# Designing a minibinder against cystatin-B

Our target is cystatin-B from Polypteridae.

Target sequence: MDEVCGGWTAVKPADDHVKAICNQAQHDVEKQEGKHYQEFLALKYRSQLVNGTNYLIEVQVAHNECLHLKIHQSLPCYGNQTKVTGVQKKKPSDELHVF

Starting binder sequence: GLSEEERRILETKLKFFEGNIEDVKEEIEEIKERIKELEEEGEEGEEELEEEKELLELYIEMYKIIRDRINELKEELA

Computed backbone of the complex, before any changes:
Amino acid sequence: MDEVCGGWTAVKPADDHVKAICNQAQHDVEKQEGKHYQEFLALKYRSQLVNGTNYLIEVQVAHNECLHLKIHQSLPCYGNQTKVTGVQKKKPSDELHVF
Amino acid sequence: GLSEEERRILETKLKFFEGNIEDVKEEIEEIKERIKELEEEGEEGEEELEEEKELLELYIEMYKIIRDRINELKEELA
């Protein structure tokens, strides 16, 4: 079982929760990258329970172009706020590695 | 109704995802072939077989995500 790498899950397909996180984060990602993305479709992710949850999410933005996003979501008592903590430009062939 | 620019944006997105879904379909068929080969190995291939089945499930769900986006875009264009 290789799902635990520093407390990170194995890769899972995006669900409604992760898609909502990406929708919330898109504006901040675009500001950080200096680019407007016409499409921002979450495909798969890994998560890590911390004080809140860290997510690593693969988001498809063009045919052979994706981003790997690192996002922290706060606990519900703090309003489930999201913060983009990392962005890497990737290809679909790249594995979703912890960073 | 859609403006001319809005229609062009949607058509571009549709082209991108139609390419992506074809790539995912190809991967699914390759995974299915590997599963078939592993099933013939019996006990020795059991761990690899389970890993390939999990990979297949991931790609099928990704296919559905992309398919649903394509259908949404077609409805917006209609």

Every structure and outcome here comes from computation, and none has been checked by experiment.

## Helix 1 and target Q38, E39 and H63

We begin with a candidate combining I9F, K13E, N20R and L58I. In binder helix 1, I9 grazes target Q38, K13 hydrogen-bonds to that residue's backbone and forms a salt bridge with target E39, and N20 rests against target Q60 and H63. In helix 2, L58 covers target V11, K12 and P13.

The candidate is predicted to bind far worse than the starting design, which remains our incumbent, the best so far. No reliable bound arrangement emerges. Putting a negative charge opposite target E39 is a plausible cause, but we cannot separate it from the other substitutions.

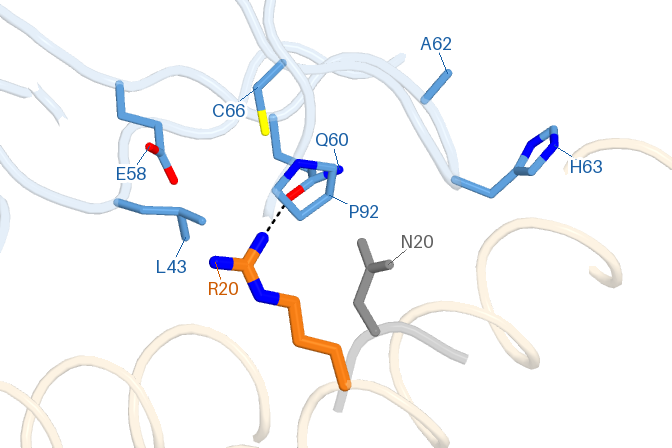
N20R near target Q60, A62 and H63, with the old side chain in gray, the new one in orange and target residues in blue. These views use one predicted model apiece and draw its polar contacts as dashes; only those that persist from model to model count as bonds in the text.

Next come I9V, G19A, N20F and E61R. Binder I9 and G19 only brush target Q38 and H63, respectively, while N20 meets target Q60 and H63 and E61 leans on target P13. This combination ranks lower. Its placement on the target is uncertain, so we have no contacts to explain the loss.

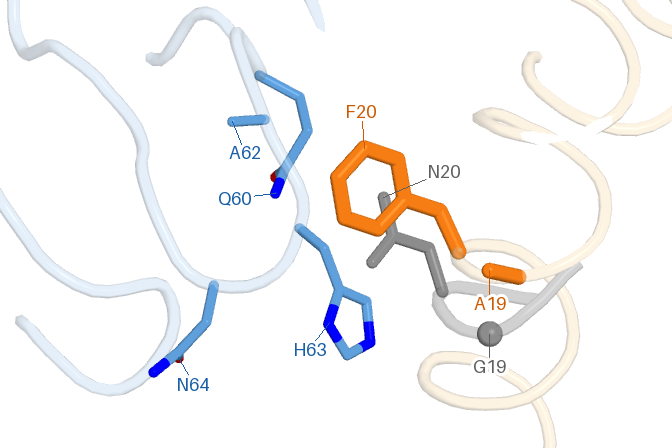
N20F and G19A beside target Q60, A62, H63 and N64.

Now take F16I alone, at a helix 1 position that lies against target A62 and H63. Predicted binding is essentially unchanged, and we keep the incumbent. Isoleucine reaches the same residues, and binder N20 gains a hydrogen bond to the backbone of target N64. The aromatic ring appears dispensable here.

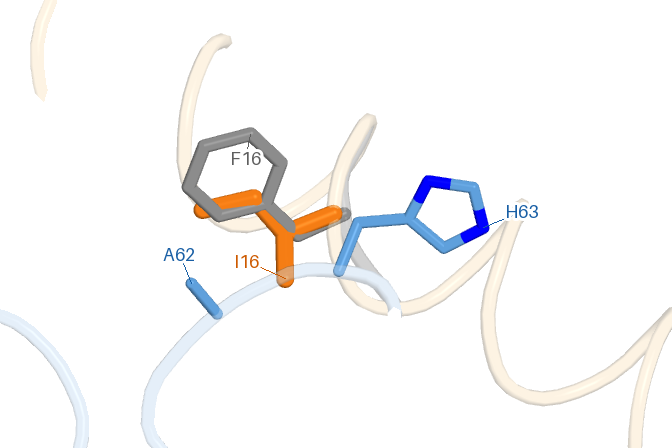
F16I next to target A62 and H63.

E47K reverses a charge in binder helix 2, at a position with no lasting target contact. The candidate ranks about level and is set aside. Lysine also stays clear of the target, which probably explains the indifference.

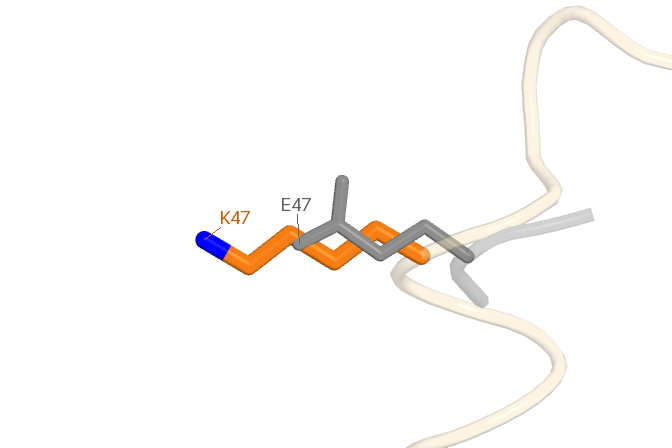
E47K, with no target residue close enough to be drawn.

## Helix 2 and the surface from target V11 to L43

Binder I66 sits against L43, on a strand of the target. What happens with I66N? The predicted effect is strongly negative, and the binder no longer finds a dependable position. Asparagine likely puts a small polar amide where the target's leucine favors a nonpolar partner.

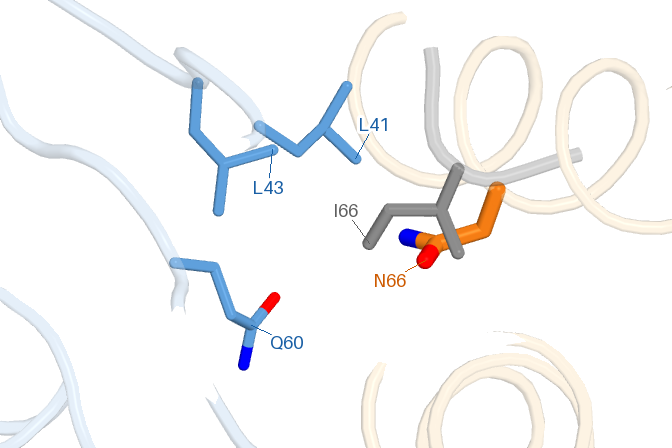
I66N near target L41, L43 and Q60, with the variant laid onto the earlier design's pose.

L58A trims the binder leucine that covers V11, K12 and P13 in a target loop. This substitution is predicted to weaken binding sharply, and the modelled complex becomes unreliable. Alanine is still nonpolar, but its lone methyl group probably cannot reach across the loop.

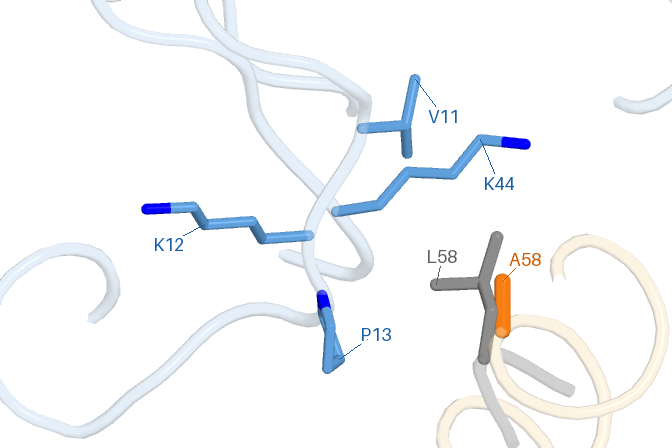
L58A facing target V11, K12, P13 and K44.

Near the end of binder helix 2, E76Q removes a charge that has no steady partner on the target. The ranking hardly moves, and the incumbent stays. Glutamine makes no steady contact either, so there is presumably little at stake.

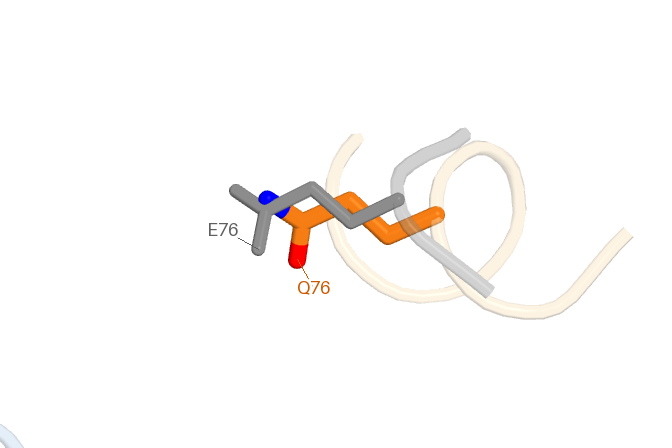
E76Q, with no target residue near enough to show.

With I65F we turn to a binder residue nestled among target A14, K19, L41 and L43. The candidate ranks far lower, and its binding position cannot be trusted. Both side chains are hydrophobic, so the likely problem is shape: a rigid ring may not fit the space that branched isoleucine fills.

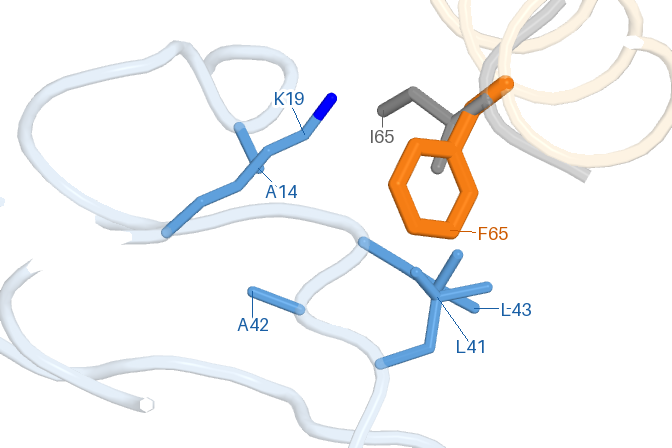
I65F among target A14, K19, L41, A42 and L43, with the variant laid onto the earlier design's pose.

Now we combine F16I, K25E, E47K and M62I. Binder F16 contacts target A62 and H63, K25 and E47 have no regular target partners, and M62 in helix 2 only skims target L43 and K44.

This candidate is predicted to bind better and becomes the incumbent, carrying all four substitutions forward. Binder I62 now settles against target L43 and K44, I16 keeps the old contacts, and E25 and K47 remain off the interface. Closer packing at position 62 is an attractive explanation, since F16I and E47K each did little alone. But M62I has not been separated from K25E, and the substitutions may act together.

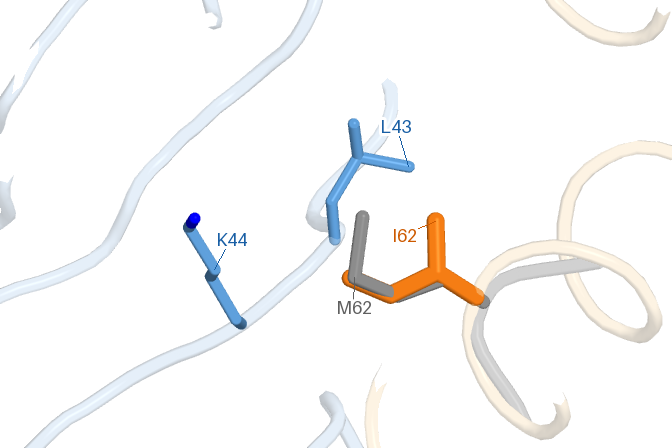
M62I beside target L43 and K44.

E43P falls in the binder's loop, where the glutamate has no persistent contact with the target. The predicted effect is neutral, and we leave it behind. Proline stays off the target too, and the loop seems to accommodate its restricted backbone.

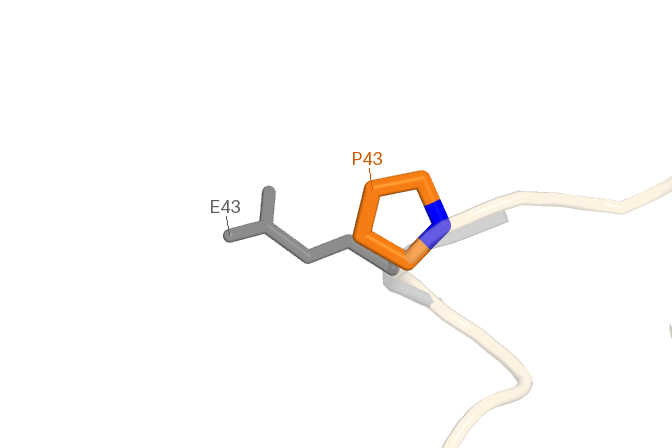
E43P, with no target residue within drawing range.

Consider E54A, E61S, I62H and I66H, all in helix 2. Binder E54 has no stable target contact, E61 touches target P13, I62 meets target L43 and K44, and I66 also meets L43.

Together they are predicted to weaken binding. The new side chains keep their predecessors' partners, but binder L58 loses target K12 and binder I65 loses target A14. The more polar histidines may suit target L43 poorly and shift the helix. That would agree with I66N, although no substitution is isolated here.

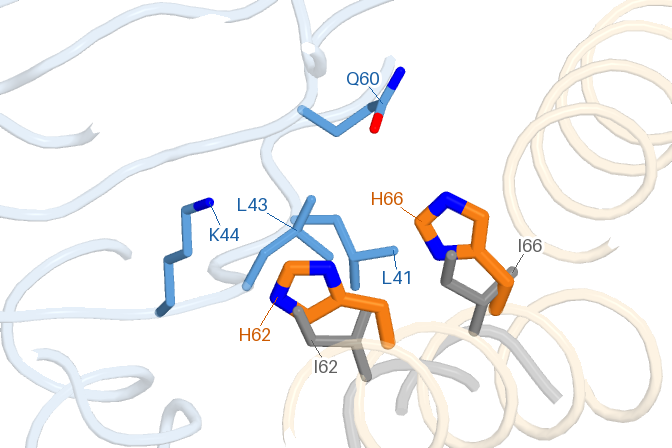
I62H and I66H near target L41, L43, K44 and Q60.

## Helix 1 and target E39, Q60 and H63

Back in helix 1, F17N replaces a binder phenylalanine that lies against target E39 and L41. The candidate ranks far higher, and it takes over as incumbent.

Asparagine gives up the L41 contact and hydrogen-bonds to target E39 and Q60. Its neighbors engage as well: binder T12 now meets target Q38, I16 meets target E39, and N20 hydrogen-bonds to the backbone of target A62. We can credit this one substitution. The likely reason is that an amide satisfies polar groups that a phenyl ring cannot, while its smaller size may let the helix seat more closely.

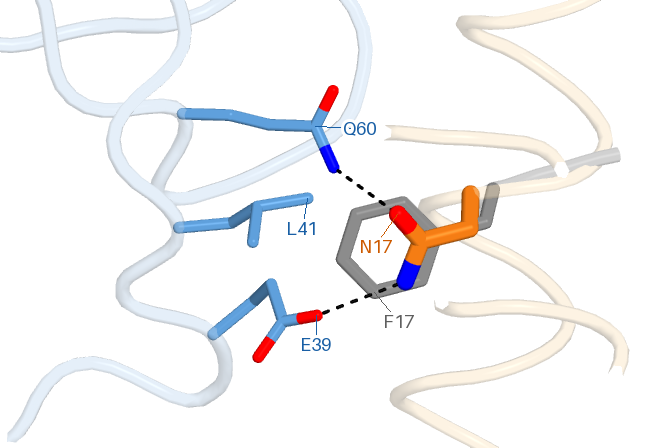
F17N among target E39, L41 and Q60.

The next candidate carries G19L, D23L, Y59T and R69K. Binder G19 lightly touches target H63, and D23 hydrogen-bonds to it. In helix 2, Y59 grazes target K44, while R69 forms a salt bridge with target E39 and lies against L41.

It is predicted to bind much worse. Both leucines contact target H63, L23 also reaches target N64, and binder N20 gains a hydrogen bond to H63. However, binder T59 loses touch with the target, and K69 keeps target L41 without the salt bridge. Binder K13 trades its hydrogen bond and salt bridge for simple contact with target Q38, and binder I65 loses target K19. The lost polar pairings probably outweigh the gains, though we cannot apportion the blame.

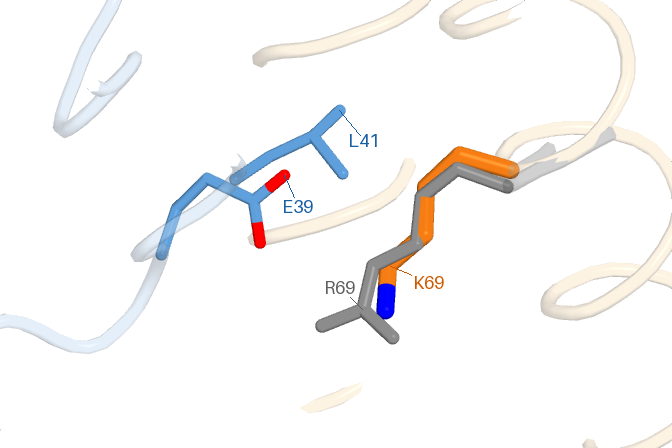
R69K beside target E39 and L41.

N20S shortens a well-connected binder residue, which touches target H63 and hydrogen-bonds to target Q60 and the backbone of A62 and N64. Predicted binding stays about the same, so the incumbent stands. Serine retains just the hydrogen bond to Q60, while binder E51 picks up target M1. The Q60 bond may be what matters most here, but the contacts do not fully explain this tolerance.

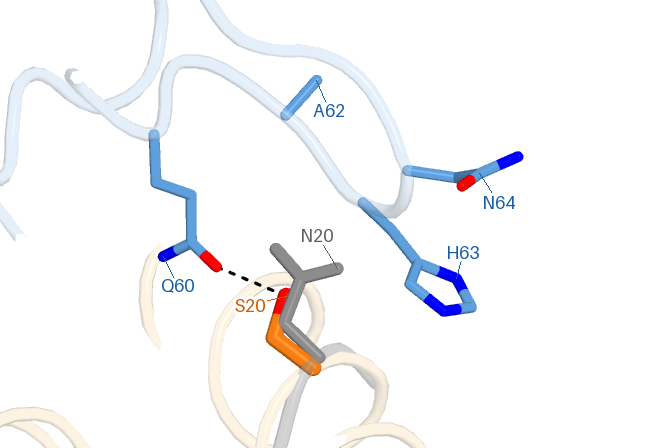
N20S near target Q60, A62, H63 and N64.

D23V changes only the binder aspartate that hydrogen-bonds to target H63. Here the predicted effect is negative. Valine cannot make that bond and scarcely reaches the histidine. Binder K13 again loses its hydrogen bond to target Q38 and its salt bridge to E39, though it touches Q38. The same thing happens in the candidate containing D23L, suggesting that the aspartate helps hold the whole helix in place.

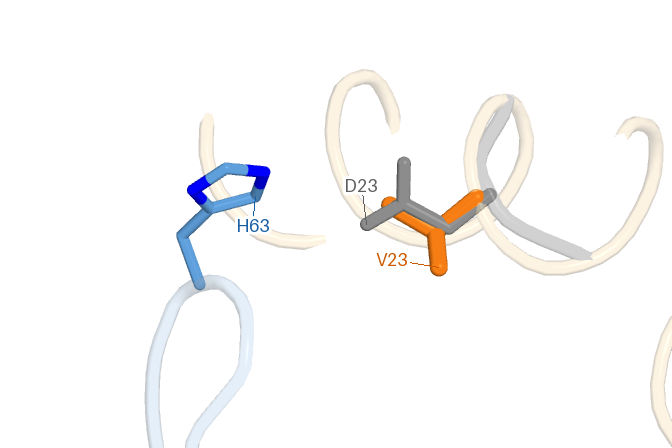
D23V opposite target H63.

## Contacts along both helices

Now K13R, N20S, E61M and R69I arrive together. Binder K13 and R69 both form salt bridges with target E39, with K13 also bonding to target Q38 and R69 touching target L41. Binder N20 engages target Q60 and the A62 to N64 loop, and E61 rests on target P13.

The candidate ranks far below the incumbent and yields no credible bound structure. Since N20S is tolerated alone, suspicion falls on the others or on the combination. Isoleucine at 69 certainly cannot form a salt bridge, which may contribute.

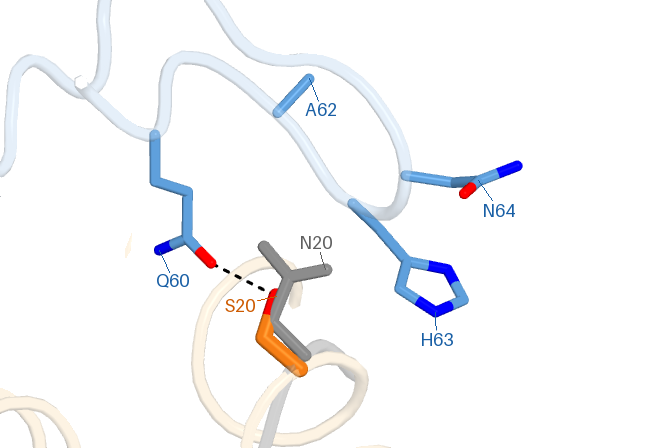
N20S in this combination, beside target Q60, A62, H63 and N64.

We meet E76Q again, now on the current incumbent, where binder E76 still lacks a steady target contact. Predicted binding shows no real change, and the substitution is not kept. Glutamine remains outside the interface, as it did before.

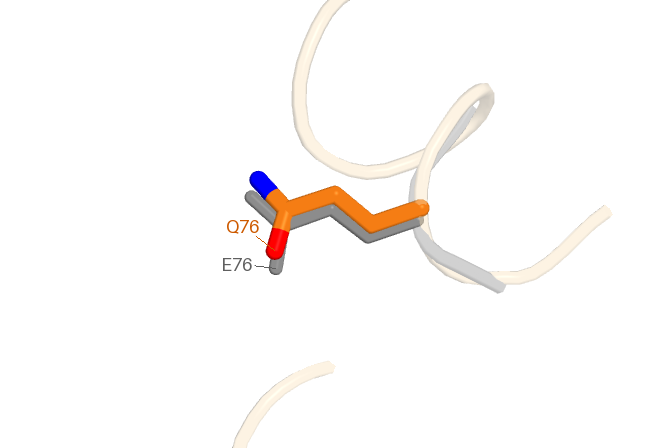
E76Q in the current incumbent, with no target residue close enough to appear.

Take I16F, N20D, E61Q and R69L. Binder I16 lies against target E39 and A62, N20 bonds to target Q60 and the neighboring loop backbone, E61 touches target P13, and R69 engages target E39 and L41.

The predicted effect is heavily negative, with no trustworthy placement of the binder. Leucine cannot pair with E39, and aspartate lacks the hydrogen-bond donor of asparagine. Either could matter, as could the returning ring, but this candidate cannot tell them apart.

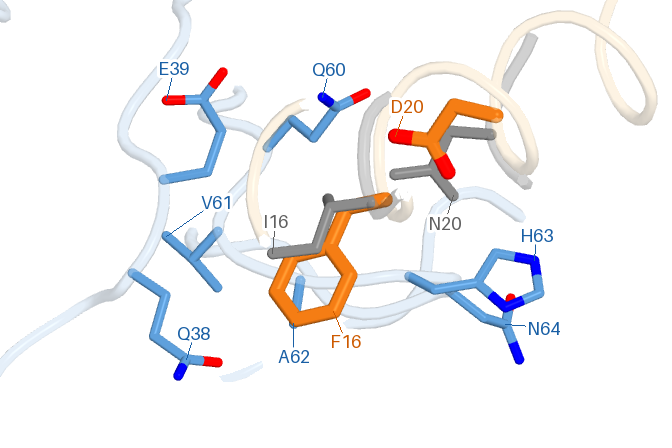
I16F and N20D near target Q38, E39, Q60, A62 and H63, with the variant laid onto the earlier design's pose.

L58F enlarges the binder side chain covering target V11, K12 and P13. It ranks about even with the incumbent, which we retain. Phenylalanine keeps those contacts and adds target K44, while binder I62 gains target P13. Read alongside L58A, this suggests that the site needs enough nonpolar bulk, with no evident reward for exceeding leucine.

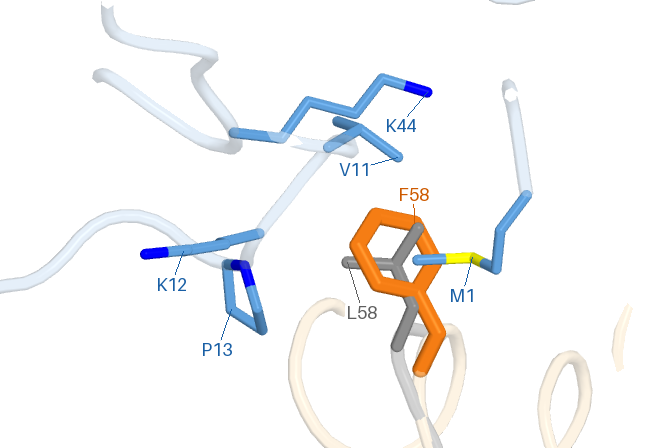
L58F with target M1, V11, K12, P13 and K44.

## The whole interface

The best design overall carries F16I, F17N, K25E, E47K and M62I. It is predicted to bind far better than the starting design, and its interface is modelled with confidence.

Final binder sequence: GLSEEERRILETKLKINEGNIEDVEEEIEEIKERIKELEEEGEEGEKELEEEKELLELYIEIYKIIRDRINELKEELA

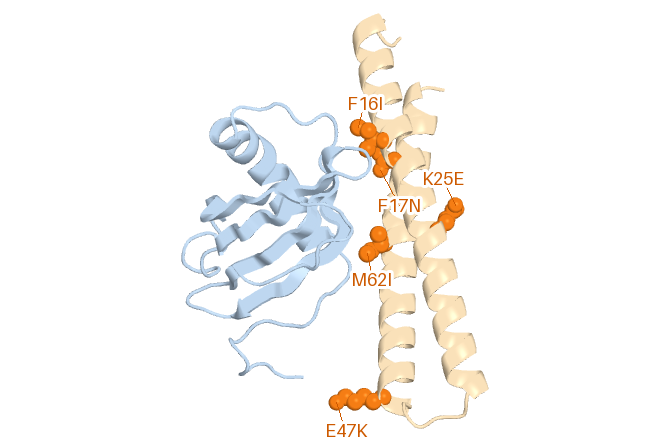
The final complex, with the target in pale blue, the binder in pale orange and side chains that differ from the start as orange spheres.

So what does this target want? Along binder helix 1, the predictions favor mostly polar partners. The clearest case is asparagine at 17, hydrogen-bonding to target E39 and Q60. Aspartate at 23 is preferred to valine opposite target H63. Position 20 accepts asparagine or serine, both able to bond to target Q60, and position 16 offers a nonpolar contact to target A62. Binder K13 and R69 supply positive charges for target E39 and look worth keeping, although they are only ever changed alongside other residues.

Along helix 2, the predictions favor nonpolar side chains of the appropriate size: leucine or phenylalanine at 58 over target V11 to P13, isoleucine at 65 among target A14, K19, L41 and L43, and isoleucine at 66 against target L43. Isoleucine at 62 fits this pattern, with less direct evidence.

They argue against shrinking binder position 58 to alanine, putting a phenyl ring at 17 or 65, placing a small polar group at 66, or giving up the hydrogen bond at 23. Single substitutions away from the interface, at binder positions 43, 47 and 76, make little predicted difference.